# Designing a minibinder against a transglutaminase domain-containing protein

The target is a transglutaminase domain-containing protein from Eubacteriales, possibly just one domain of it.

Target sequence: MEPYYYQILSKAEQSSYQAMQAGLQAFAPSFPVPLLENRALTDVFMKLRLDCPQLFYAGTFQYRYYPDSRNAELIPAYLFEKGKLKEHQKALQSRVEKLVRPVARCSDEEKLLYIHDFICKNVRYDKLKKQYSHEIIGVLGHGVGVCEGIAKAVKILCDALQIQ

Starting binder, 89 residues: MSETERRAEEAVRLLAAAYRVDPSSIEVLGHGRARLMPSGDTRAQAFVMRDQNGDPLLVDEEWDIETDRPVSALVTPGGTLEEQLRAIQ

Folding the sequences together gives this model.
């Protein structure tokens, strides 16, 4: 039962993915990850966040590398303090439950149509790149988003409605 | 003007403004990339690289004068180049 994106990564990318997941789950201020080519680390970070919407507090990151090291030091930019995580989790859960309630007993087709309609009517693309625009909180809570935030919102709603 | 040239011009303008140097100090590297070369005794460099989608990656390198090699590189992906430059301030 491996996550979708994890399954299609190379072994080297999977190693970096697992290191990222562990460091972000621990809310670490920085942590080592196996070094990949520049684009690969960014791509793996995005795929991890798409596989694991529970990491909604992990916004962006920087990384530092040294010429002779096989690891990069990943430095996340967390969206809020660890102490506020439970508050944000409750708010997100409450919002999702309210959004899906009208179609909870509908067919999968009706559920998907509802989700599509909600996103189209309520979400504006945020060309100003506000801090929350890439995140589930931005899409579901403030009605703004970019493609990544929209994809995470769709995944959360589909999971809540038990759609594959 | 091609999108690659437009991106390079943007990178030159933003790097020059952020590091308070004349745009002529910024080398265009092709494919929408640019490099600020150090001047005087300083060996620090800044690069704008691009990912497969053309999105910027700001790279800030520190150099060891004795070995003429990079000591470390800090990479800032994500967002616009303006946002990345603010993140390193």
């Amino acid at each position: 039962m491996e996550p979708y994106y994890y399954q299609i990564l190379s072994k080297a990318e999977q190693s970096s993915y697992q290191a990222m997941q562990a460091g972000l789950q621990a809310f670490a201020p920085s942590f080592p990850v196996p070094l990949l080519e520049n684009r690969a680390l960014t791509d793996v970070f995005m795929k991890l966040r798409l596989d694991c919407p529970q990491l909604f507090y992990a916004g962006t990151f920087q990384y530092r590398y040294y010429p002779d090291s096989r690891n990069a030091e990943l430095i996340p930019a967390y969206l809020f303090e660890k102490g506020k995580l439970k508050e944000h989790q409750k708010a997100l859960q409450s919002r999702v439950e309210k959004l899906v309630r009208p179609v909870a007993r509908c067919s999968d087709e009706e559920k998907l149509l509802y989700i599509h309609d909600f996103i189209c009517k309520n979400v504006r693309y945020d060309k100003l790149k506000k801090q929350y625009s890439h995140e589930i909180i931005g899409v579901l809570g403030h009605g703004v988003g970019v493609c990544e935030g929209i994809a995470k919102a769709v995944k959360i709603l589909c999971d809540a409605l038990q759609i594959q | 003007m091609s999108e690659t040239e437009r991106r390079a011009e943007e990178a030159v303008r933003l790097l020059a403004a952020a590091y308070r140097v004349d745009p002529s100090s910024i080398e265009v590297l092709g494919h929408g990339r640019a490099r600020l070369m150090p001047s005087g005794d300083t060996r620090a460099q800044a690069f704008v690289m691009r990912d497969q989608n053309g999105d910027p990656l700001l790279v800030d390198e520190e150099w060891d004068i004795e070995t003429d090699r990079p000591v470390s590189a800090l990479v800032t992906p994500g967002g616009t180049l303006e946002e990345q430059l603010r993140a390193i301030q």

The site centres on the target strand from Phe61 to Tyr65, with nearby loops carrying Arg39, Tyr66 and Pro67. The binder starts with its fourth strand lying alongside. All structures and binding outcomes here are computed, and none has been checked by experiment.

Each design mutates the parent, meaning the best binder so far, and is compared with it.

## 1. R69Y+L74W+T76K

The binder's loop residue Arg69 forms a salt bridge with target Asp68. On the fourth strand, Leu74 packs against target Gln62 and Arg64, and Thr76 hydrogen-bonds to Gln62. Is the R69Y+L74W+T76K variant a stronger binder than the parent?

Prediction: No, much weaker. No reliable complex emerges. Tyrosine cannot keep the salt bridge, and the larger strand residues may fit poorly, but their effects cannot be separated.

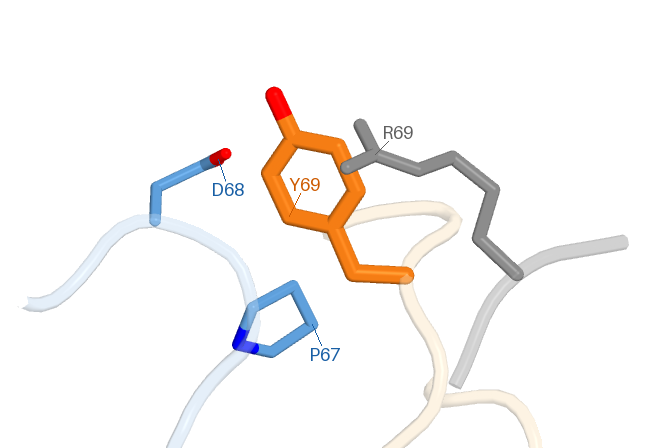
R69Y overlaid on the parent's pose near target Pro67 and Asp68, with the old side chain gray, the new one orange and target residues blue. These views use one predicted model apiece and draw its polar contacts as dashes; the text follows the consensus of the predictions, so the two can differ.

## 2. V71K+A73P

On the same strand, Val71 grazes target Tyr66 and Pro67, while Ala73 packs against Tyr65 and hydrogen-bonds to it backbone to backbone. Would V71K+A73P disrupt binding?

Prediction: Yes, severely. The binder has no dependable placement. Proline lacks a backbone NH and suits strands poorly, so it probably breaks the pairing, though Lys71 may contribute.

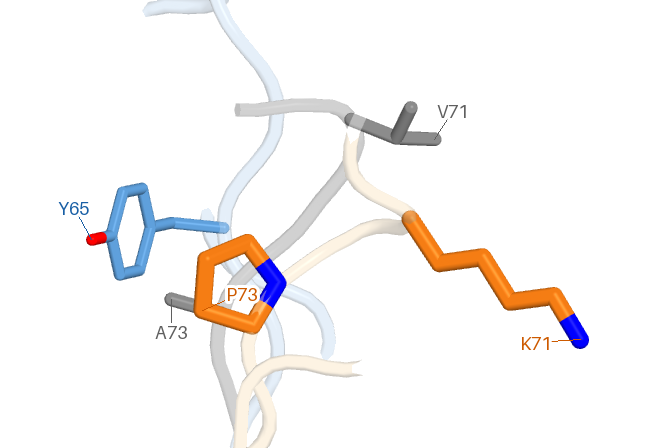
A73P and V71K with target Tyr65.

## 3. P23A+M49I

Neither Pro23, in a binder loop, nor Met49, on the second strand, keeps steady contact with the target. Is P23A+M49I expected to enhance or reduce affinity?

Prediction: Enhance it, and this design becomes the parent. Ile49 now packs against target Arg39, while Ala23 stays out of contact. Isoleucine favors strands and may support the nonpolar stretch of the arginine side chain, although neither mutation is tried alone.

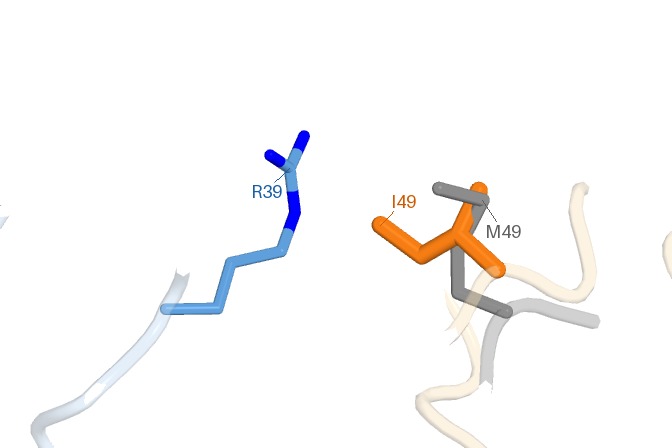
M49I with target Arg39.

## 4. I49A+S72W

Binder Ile49 rests on target Arg39. Ser72, on the fourth strand, hydrogen-bonds to target Arg64 and packs against it and Tyr66. What would you expect from I49A+S72W?

Prediction: Much weaker binding, likely. No convincing pose is found. Alanine may be too short to reach Arg39, and tryptophan may crowd the space serine occupies.

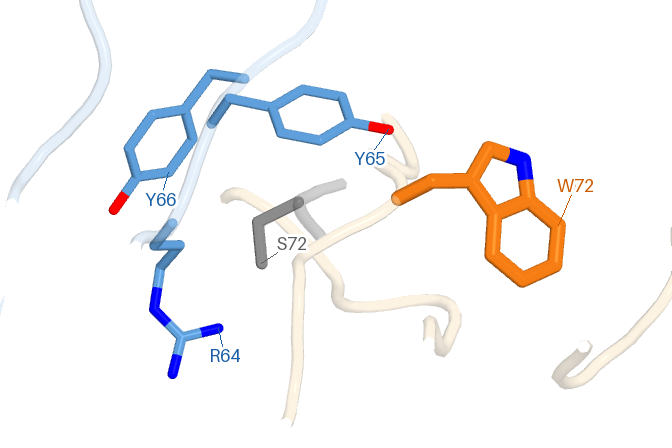
S72W overlaid on the parent's pose, with target Arg64, Tyr65 and Tyr66.

## 5. R50K+L74S+A87V

Binder Leu74 lies against target Gln62 and Arg64. Arg50, on the second strand, only brushes target Arg39, and Ala87, in the second helix, brushes Gln62. Is R50K+L74S+A87V likely to harm binding?

Prediction: Yes, badly. The complex becomes uncertain. Losing leucine's nonpolar surface is a plausible cause, since the other mutations are milder and more peripheral.

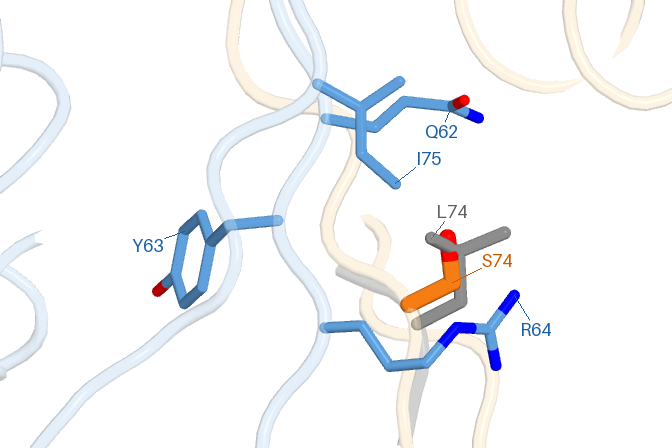
L74S overlaid on the parent's pose, with target Gln62, Tyr63, Arg64 and Ile75.

## 6. S72L+L74T+V75G

Binder Ser72 and Leu74 both touch target Arg64. Val75 pairs its backbone with target Tyr63 and packs against Tyr63 and Tyr65. What is the effect of S72L+L74T+V75G on binding?

Prediction: Negative, strongly so. No pose can be trusted. Leucine cannot form Ser72's hydrogen bond, threonine offers less packing surface, and glycine removes a side chain while probably loosening the strand.

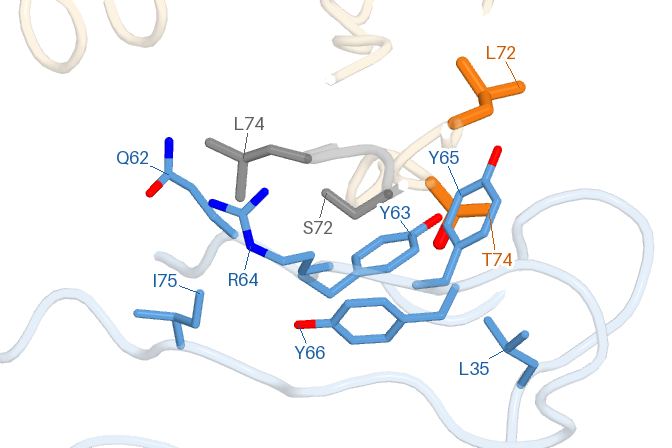
S72L and L74T overlaid on the parent's pose, with target residues including Gln62, Arg64 and Tyr66.

## 7. Q52N+L74A+T80D

Two binder loop residues make glancing contacts, Gln52 with target Asn38 and Asp43, and Thr80 with Lys129. Leu74 packs against Gln62 and Arg64. Does Q52N+L74A+T80D bind more strongly than the parent?

Prediction: No, far more weakly. The binder finds no reliable position. Alanine probably leaves a gap where leucine sits, though the loop mutations could share the cost.

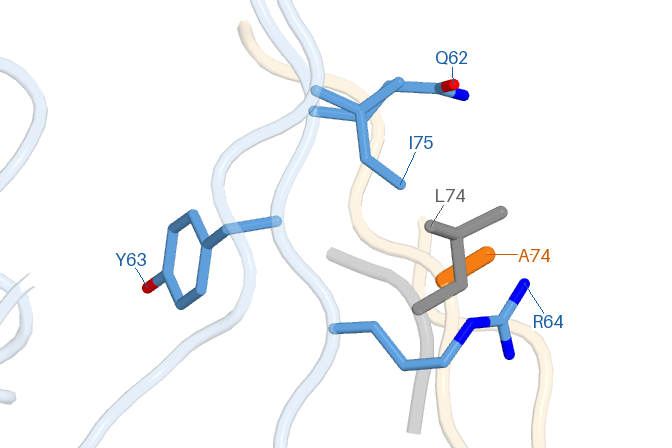
L74A overlaid on the parent's pose, with target Gln62, Tyr63, Arg64 and Ile75.

## 8. L57V+V75T+E83Q

Leu57, on the binder's third strand, packs against target Arg39, and Val75 against Tyr63 and Tyr65. Glu83, in the second helix, grazes target Lys129. Would L57V+V75T+E83Q disrupt binding?

Prediction: Yes, greatly, and the pose shifts. Thr75 keeps its backbone bond and packing with Tyr63 but loses Tyr65. Val57 lets go of Arg39, while Gln83 still grazes Lys129. Threonine resembles valine in shape, so its polar hydroxyl may be what suits the aromatic rings poorly.

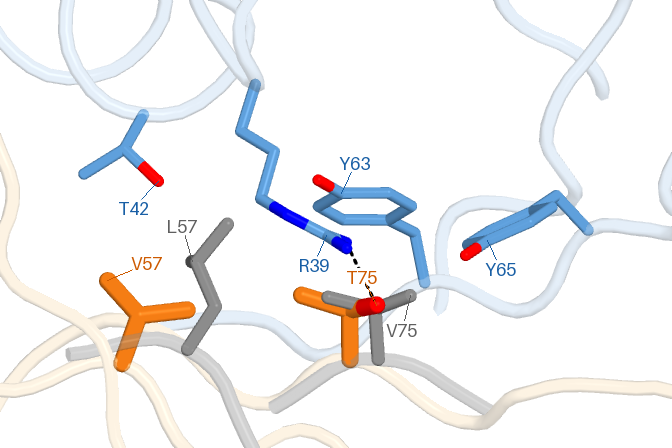
V75T and L57V with target Arg39, Thr42, Tyr63 and Tyr65.

## 9. R50E+N53E+S72A

Binder Arg50 lightly touches target Arg39, and the loop residue Asn53 lightly touches Asp43. Ser72 hydrogen-bonds to target Arg64. Should R50E+N53E+S72A enhance or reduce affinity?

Prediction: Reduce it. Ala72 keeps Tyr66 but loses Arg64, neither glutamate holds a steady contact, and binder Leu57 leaves Arg39. The missing hydroxyl may matter, as may the added negative charge near target Asp43.

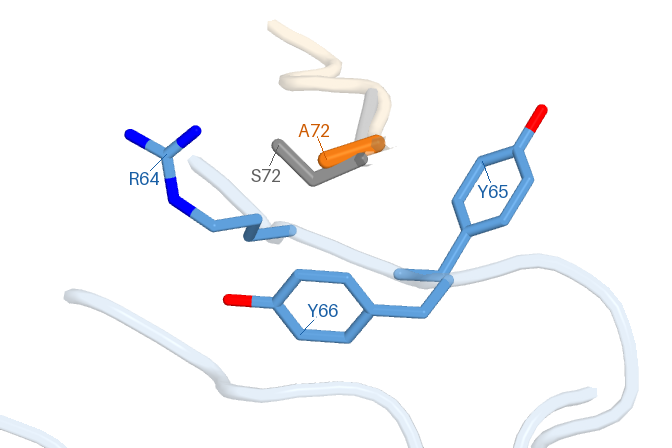
S72A with target Arg64, Tyr65 and Tyr66.

## 10. L74R+P77I+A87S

Pro77, in the loop after the binder's fourth strand, packs against target Thr42 and Phe61. Leu74 covers Gln62 and Arg64, and Ala87 skims Gln62. What would you expect from L74R+P77I+A87S?

Prediction: Much weaker binding, probably, in a different pose. Ile77 packs against target Phe45, Met46 and Phe61 and makes a backbone hydrogen bond to Gln131. Arg74 only skims Thr60, Phe61 and Gln62, and Ser87 loses contact. Repulsion from target Arg64 may help displace the strand.

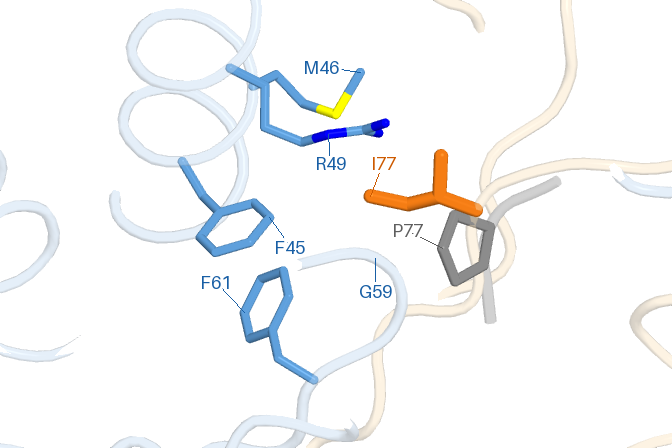
P77I with the old binder overlaid on the new pose, near target Phe45, Met46 and Phe61.

## 11. L74K+E83F

Binder Leu74 sits against target Gln62 and Arg64, while Glu83 is just within reach of Lys129. Is L74K+E83F likely to harm binding?

Prediction: Yes, very much. No credible complex forms. Lysine trades a branched nonpolar side chain for a positive charge beside Arg64, and phenylalanine removes any attraction to Lys129. Either could contribute.

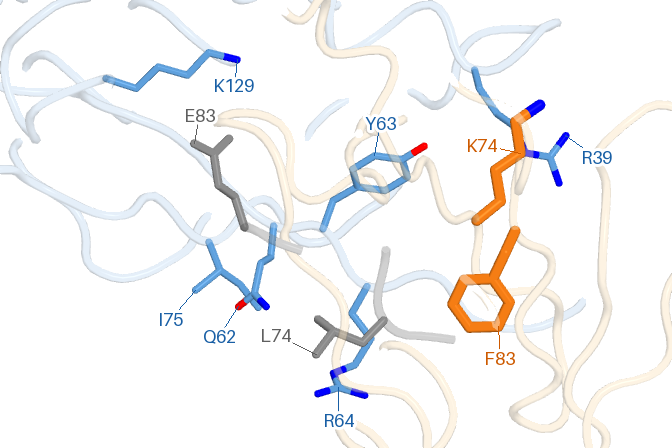
L74K and E83F overlaid on the parent's pose, with target residues including Gln62, Arg64 and Lys129.

## 12. I49V+P77A

Binder Ile49 packs against target Arg39, and Pro77 against Thr42 and Phe61. How does I49V+P77A affect binding?

Prediction: Negatively. Yet both new residues keep those partners, and Ala77 adds a backbone hydrogen bond with Phe61. Binder Asp51 and Asn53 also gain hydrogen bonds to target Thr42 and Asp43, respectively. The contacts do not explain the decline, though proline's rigidity may be missed.

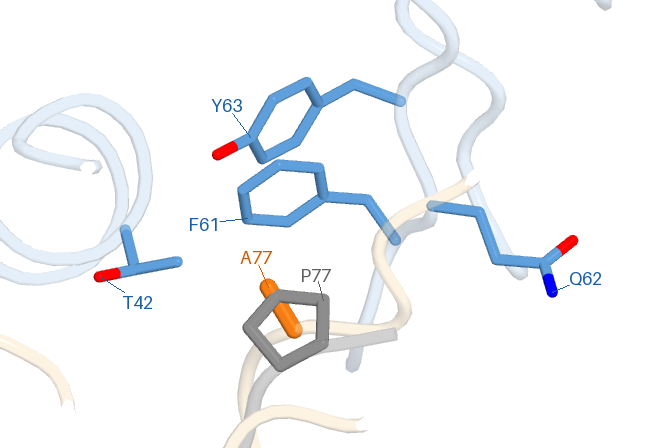
P77A with target Thr42, Phe61, Gln62 and Tyr63.

## 13. L57E+L74A

Binder Leu57 rests on target Arg39, and Leu74 on Gln62 and Arg64. Is the L57E+L74A variant a stronger binder than the parent?

Prediction: No, much weaker. Its placement is unresolved. Glutamate could in principle pair with Arg39, but nothing suggests it makes up for the leucines. L74A now appears in two poor designs with different companions, which strengthens the suspicion against it.

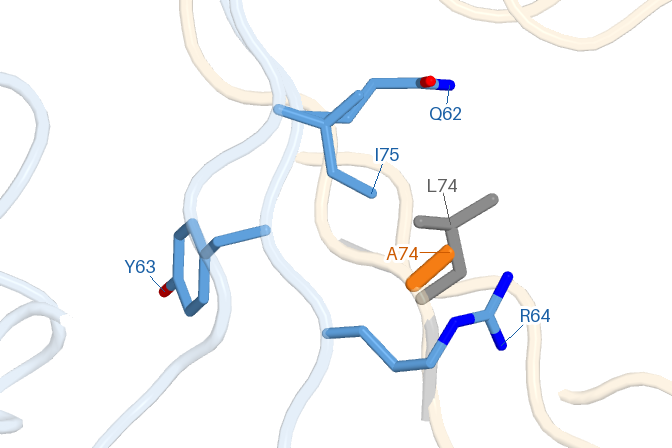
L74A overlaid on the parent's pose, beside target Gln62, Tyr63, Arg64 and Ile75.

## 14. D51S+D68G+I88Q

Asp51, on the binder's second strand, grazes target Arg39, and Ile88, in the second helix, grazes Gln62. The binder's own Asp68, in a loop, has no steady contact. Would D51S+D68G+I88Q disrupt binding?

Prediction: No, it enhances binding, and this design becomes the parent. Ser51 brushes target Asn38, while Gly68 and Gln88 make no lasting contact. The pose shifts and brings in the binder's first helix: Leu14 packs against target Pro67, Ala18 against Tyr65, and Tyr19 against Asn38. Binder Leu57 gives up Arg39, and Ala73 its packing on Tyr65. The benefit therefore seems indirect, and no single mutation can claim it.

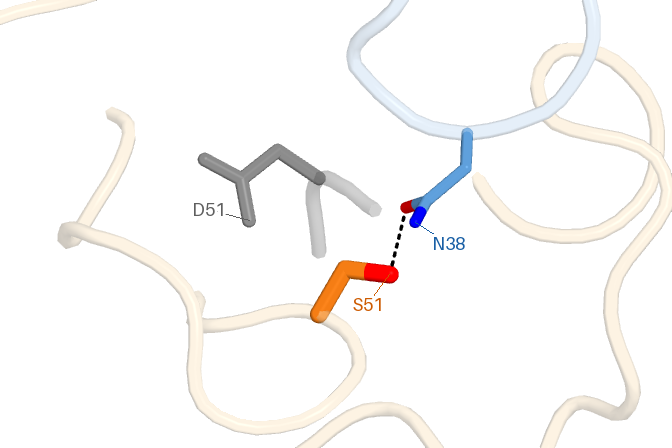
D51S with the old binder overlaid on the new pose, near target Asn38.

## 15. Y19F+D41K

Tyr19, in the binder's first helix, packs against target Asn38 and Tyr65 and hydrogen-bonds to Tyr63. Asp41, in a binder loop, has no steady partner. Is Y19F+D41K expected to enhance or reduce affinity?

Prediction: Neither, so the parent stays. Phe19 keeps the packing and loses the bond to Tyr63, but gains a backbone hydrogen bond with Asn38. Lys41 remains out of contact. The ring appears to matter more than its hydroxyl.

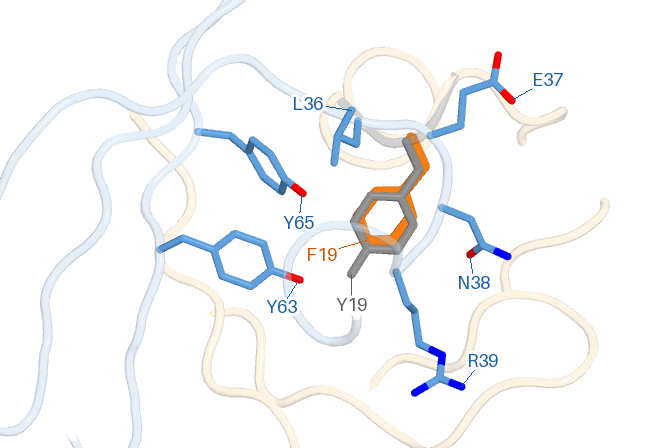
Y19F with target residues including Asn38, Tyr63 and Tyr65.

## 16. A73N+V75L+T76S

Binder Ala73 and Val75 pair their backbones with target Tyr65 and Tyr63, respectively. Val75 also packs against both rings, and Thr76 packs against and hydrogen-bonds to Gln62. What would you expect from A73N+V75L+T76S?

Prediction: Far weaker binding, likely. No dependable pose remains. Valine and threonine branch next to the backbone, which favors strands, so replacing both may weaken the pairing. Asparagine is also a poor strand former.

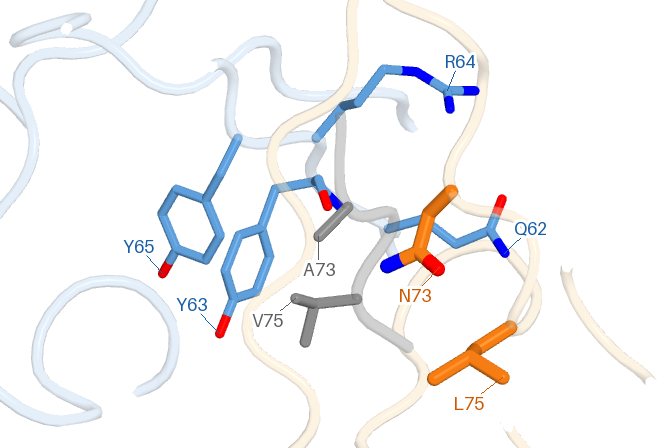
V75L and A73N overlaid on the parent's pose, with target Gln62, Tyr63, Arg64 and Tyr65.

## 17. Y19N+Q52Y+L74E

Binder Tyr19 touches target Asn38, Tyr63 and Tyr65, and Leu74 touches Gln62 and Arg64. Gln52 now has no steady contact. Is Y19N+Q52Y+L74E likely to harm binding?

Prediction: Yes, severely. The complex cannot be placed with confidence. Asparagine removes the aromatic ring and glutamate replaces leucine's nonpolar surface. Any attraction between Glu74 and target Arg64 seems insufficient to compensate.

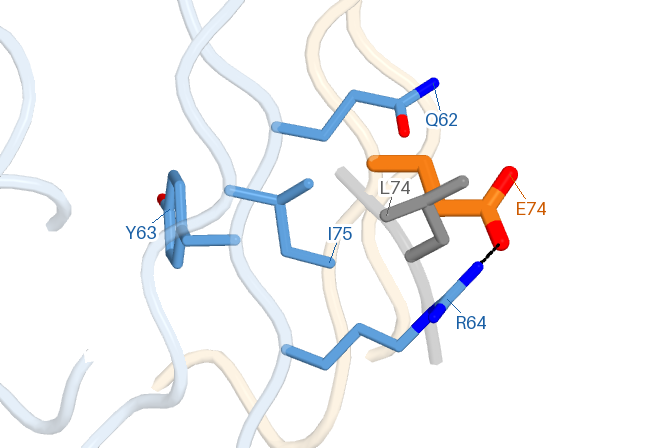
L74E with target Gln62, Tyr63, Arg64 and Ile75.

## The best design and what the target wants

Design 14 is the best overall, carrying P23A+M49I+D51S+D68G+I88Q. Its interface is confidently modelled, and it is predicted to bind far better than the start.

Final sequence: MSETERRAEEAVRLLAAAYRVDASSIEVLGHGRARLMPSGDTRAQAFVIRSQNGDPLLVDEEWDIETGRPVSALVTPGGTLEEQLRAQQ

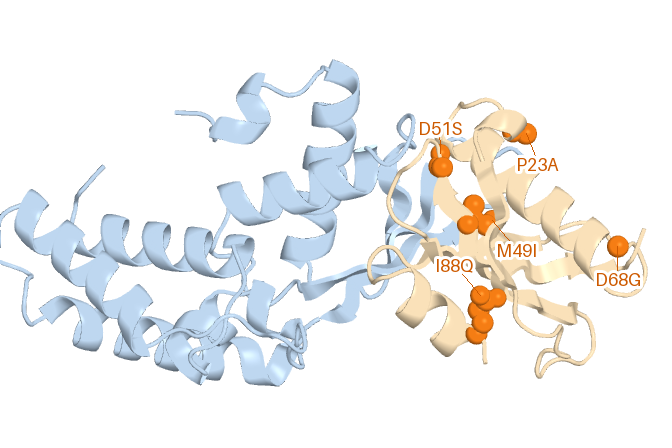
The final complex, with the target pale blue, the binder pale orange and side chains that differ from the start as orange spheres.

The predictions favor an intact binder strand paired with the target's, through backbone hydrogen bonds from Ala73 to Tyr65 and from Val75 to Tyr63. Along it, they favor small, polar Ser72 beside target Arg64 and Tyr66, nonpolar Val75 against Tyr63 and Tyr65, and Thr76 hydrogen-bonding to Gln62. Pro77 follows, packing on Phe61 and Tyr63.

Leucine is the favored residue at binder position 74, against target Gln62 and Arg64. Every design with a smaller, bulkier, polar or charged replacement fares far worse, although each also carries other mutations.

The predictions also favor support from the binder's first helix, with Leu14 on target Pro67, Ala18 on Tyr65, and an aromatic ring at position 19 against Asn38 and Tyr65. Binder Arg20 lies near the like-charged target Arg70, a possible drawback that no design probes.

The changes to avoid, by these predictions, are proline or glycine within the pairing strand, bulk at position 72, and even conservative-looking replacements of Val75. Both gains come from mutating residues with little or no target contact while leaving that strand's sequence alone.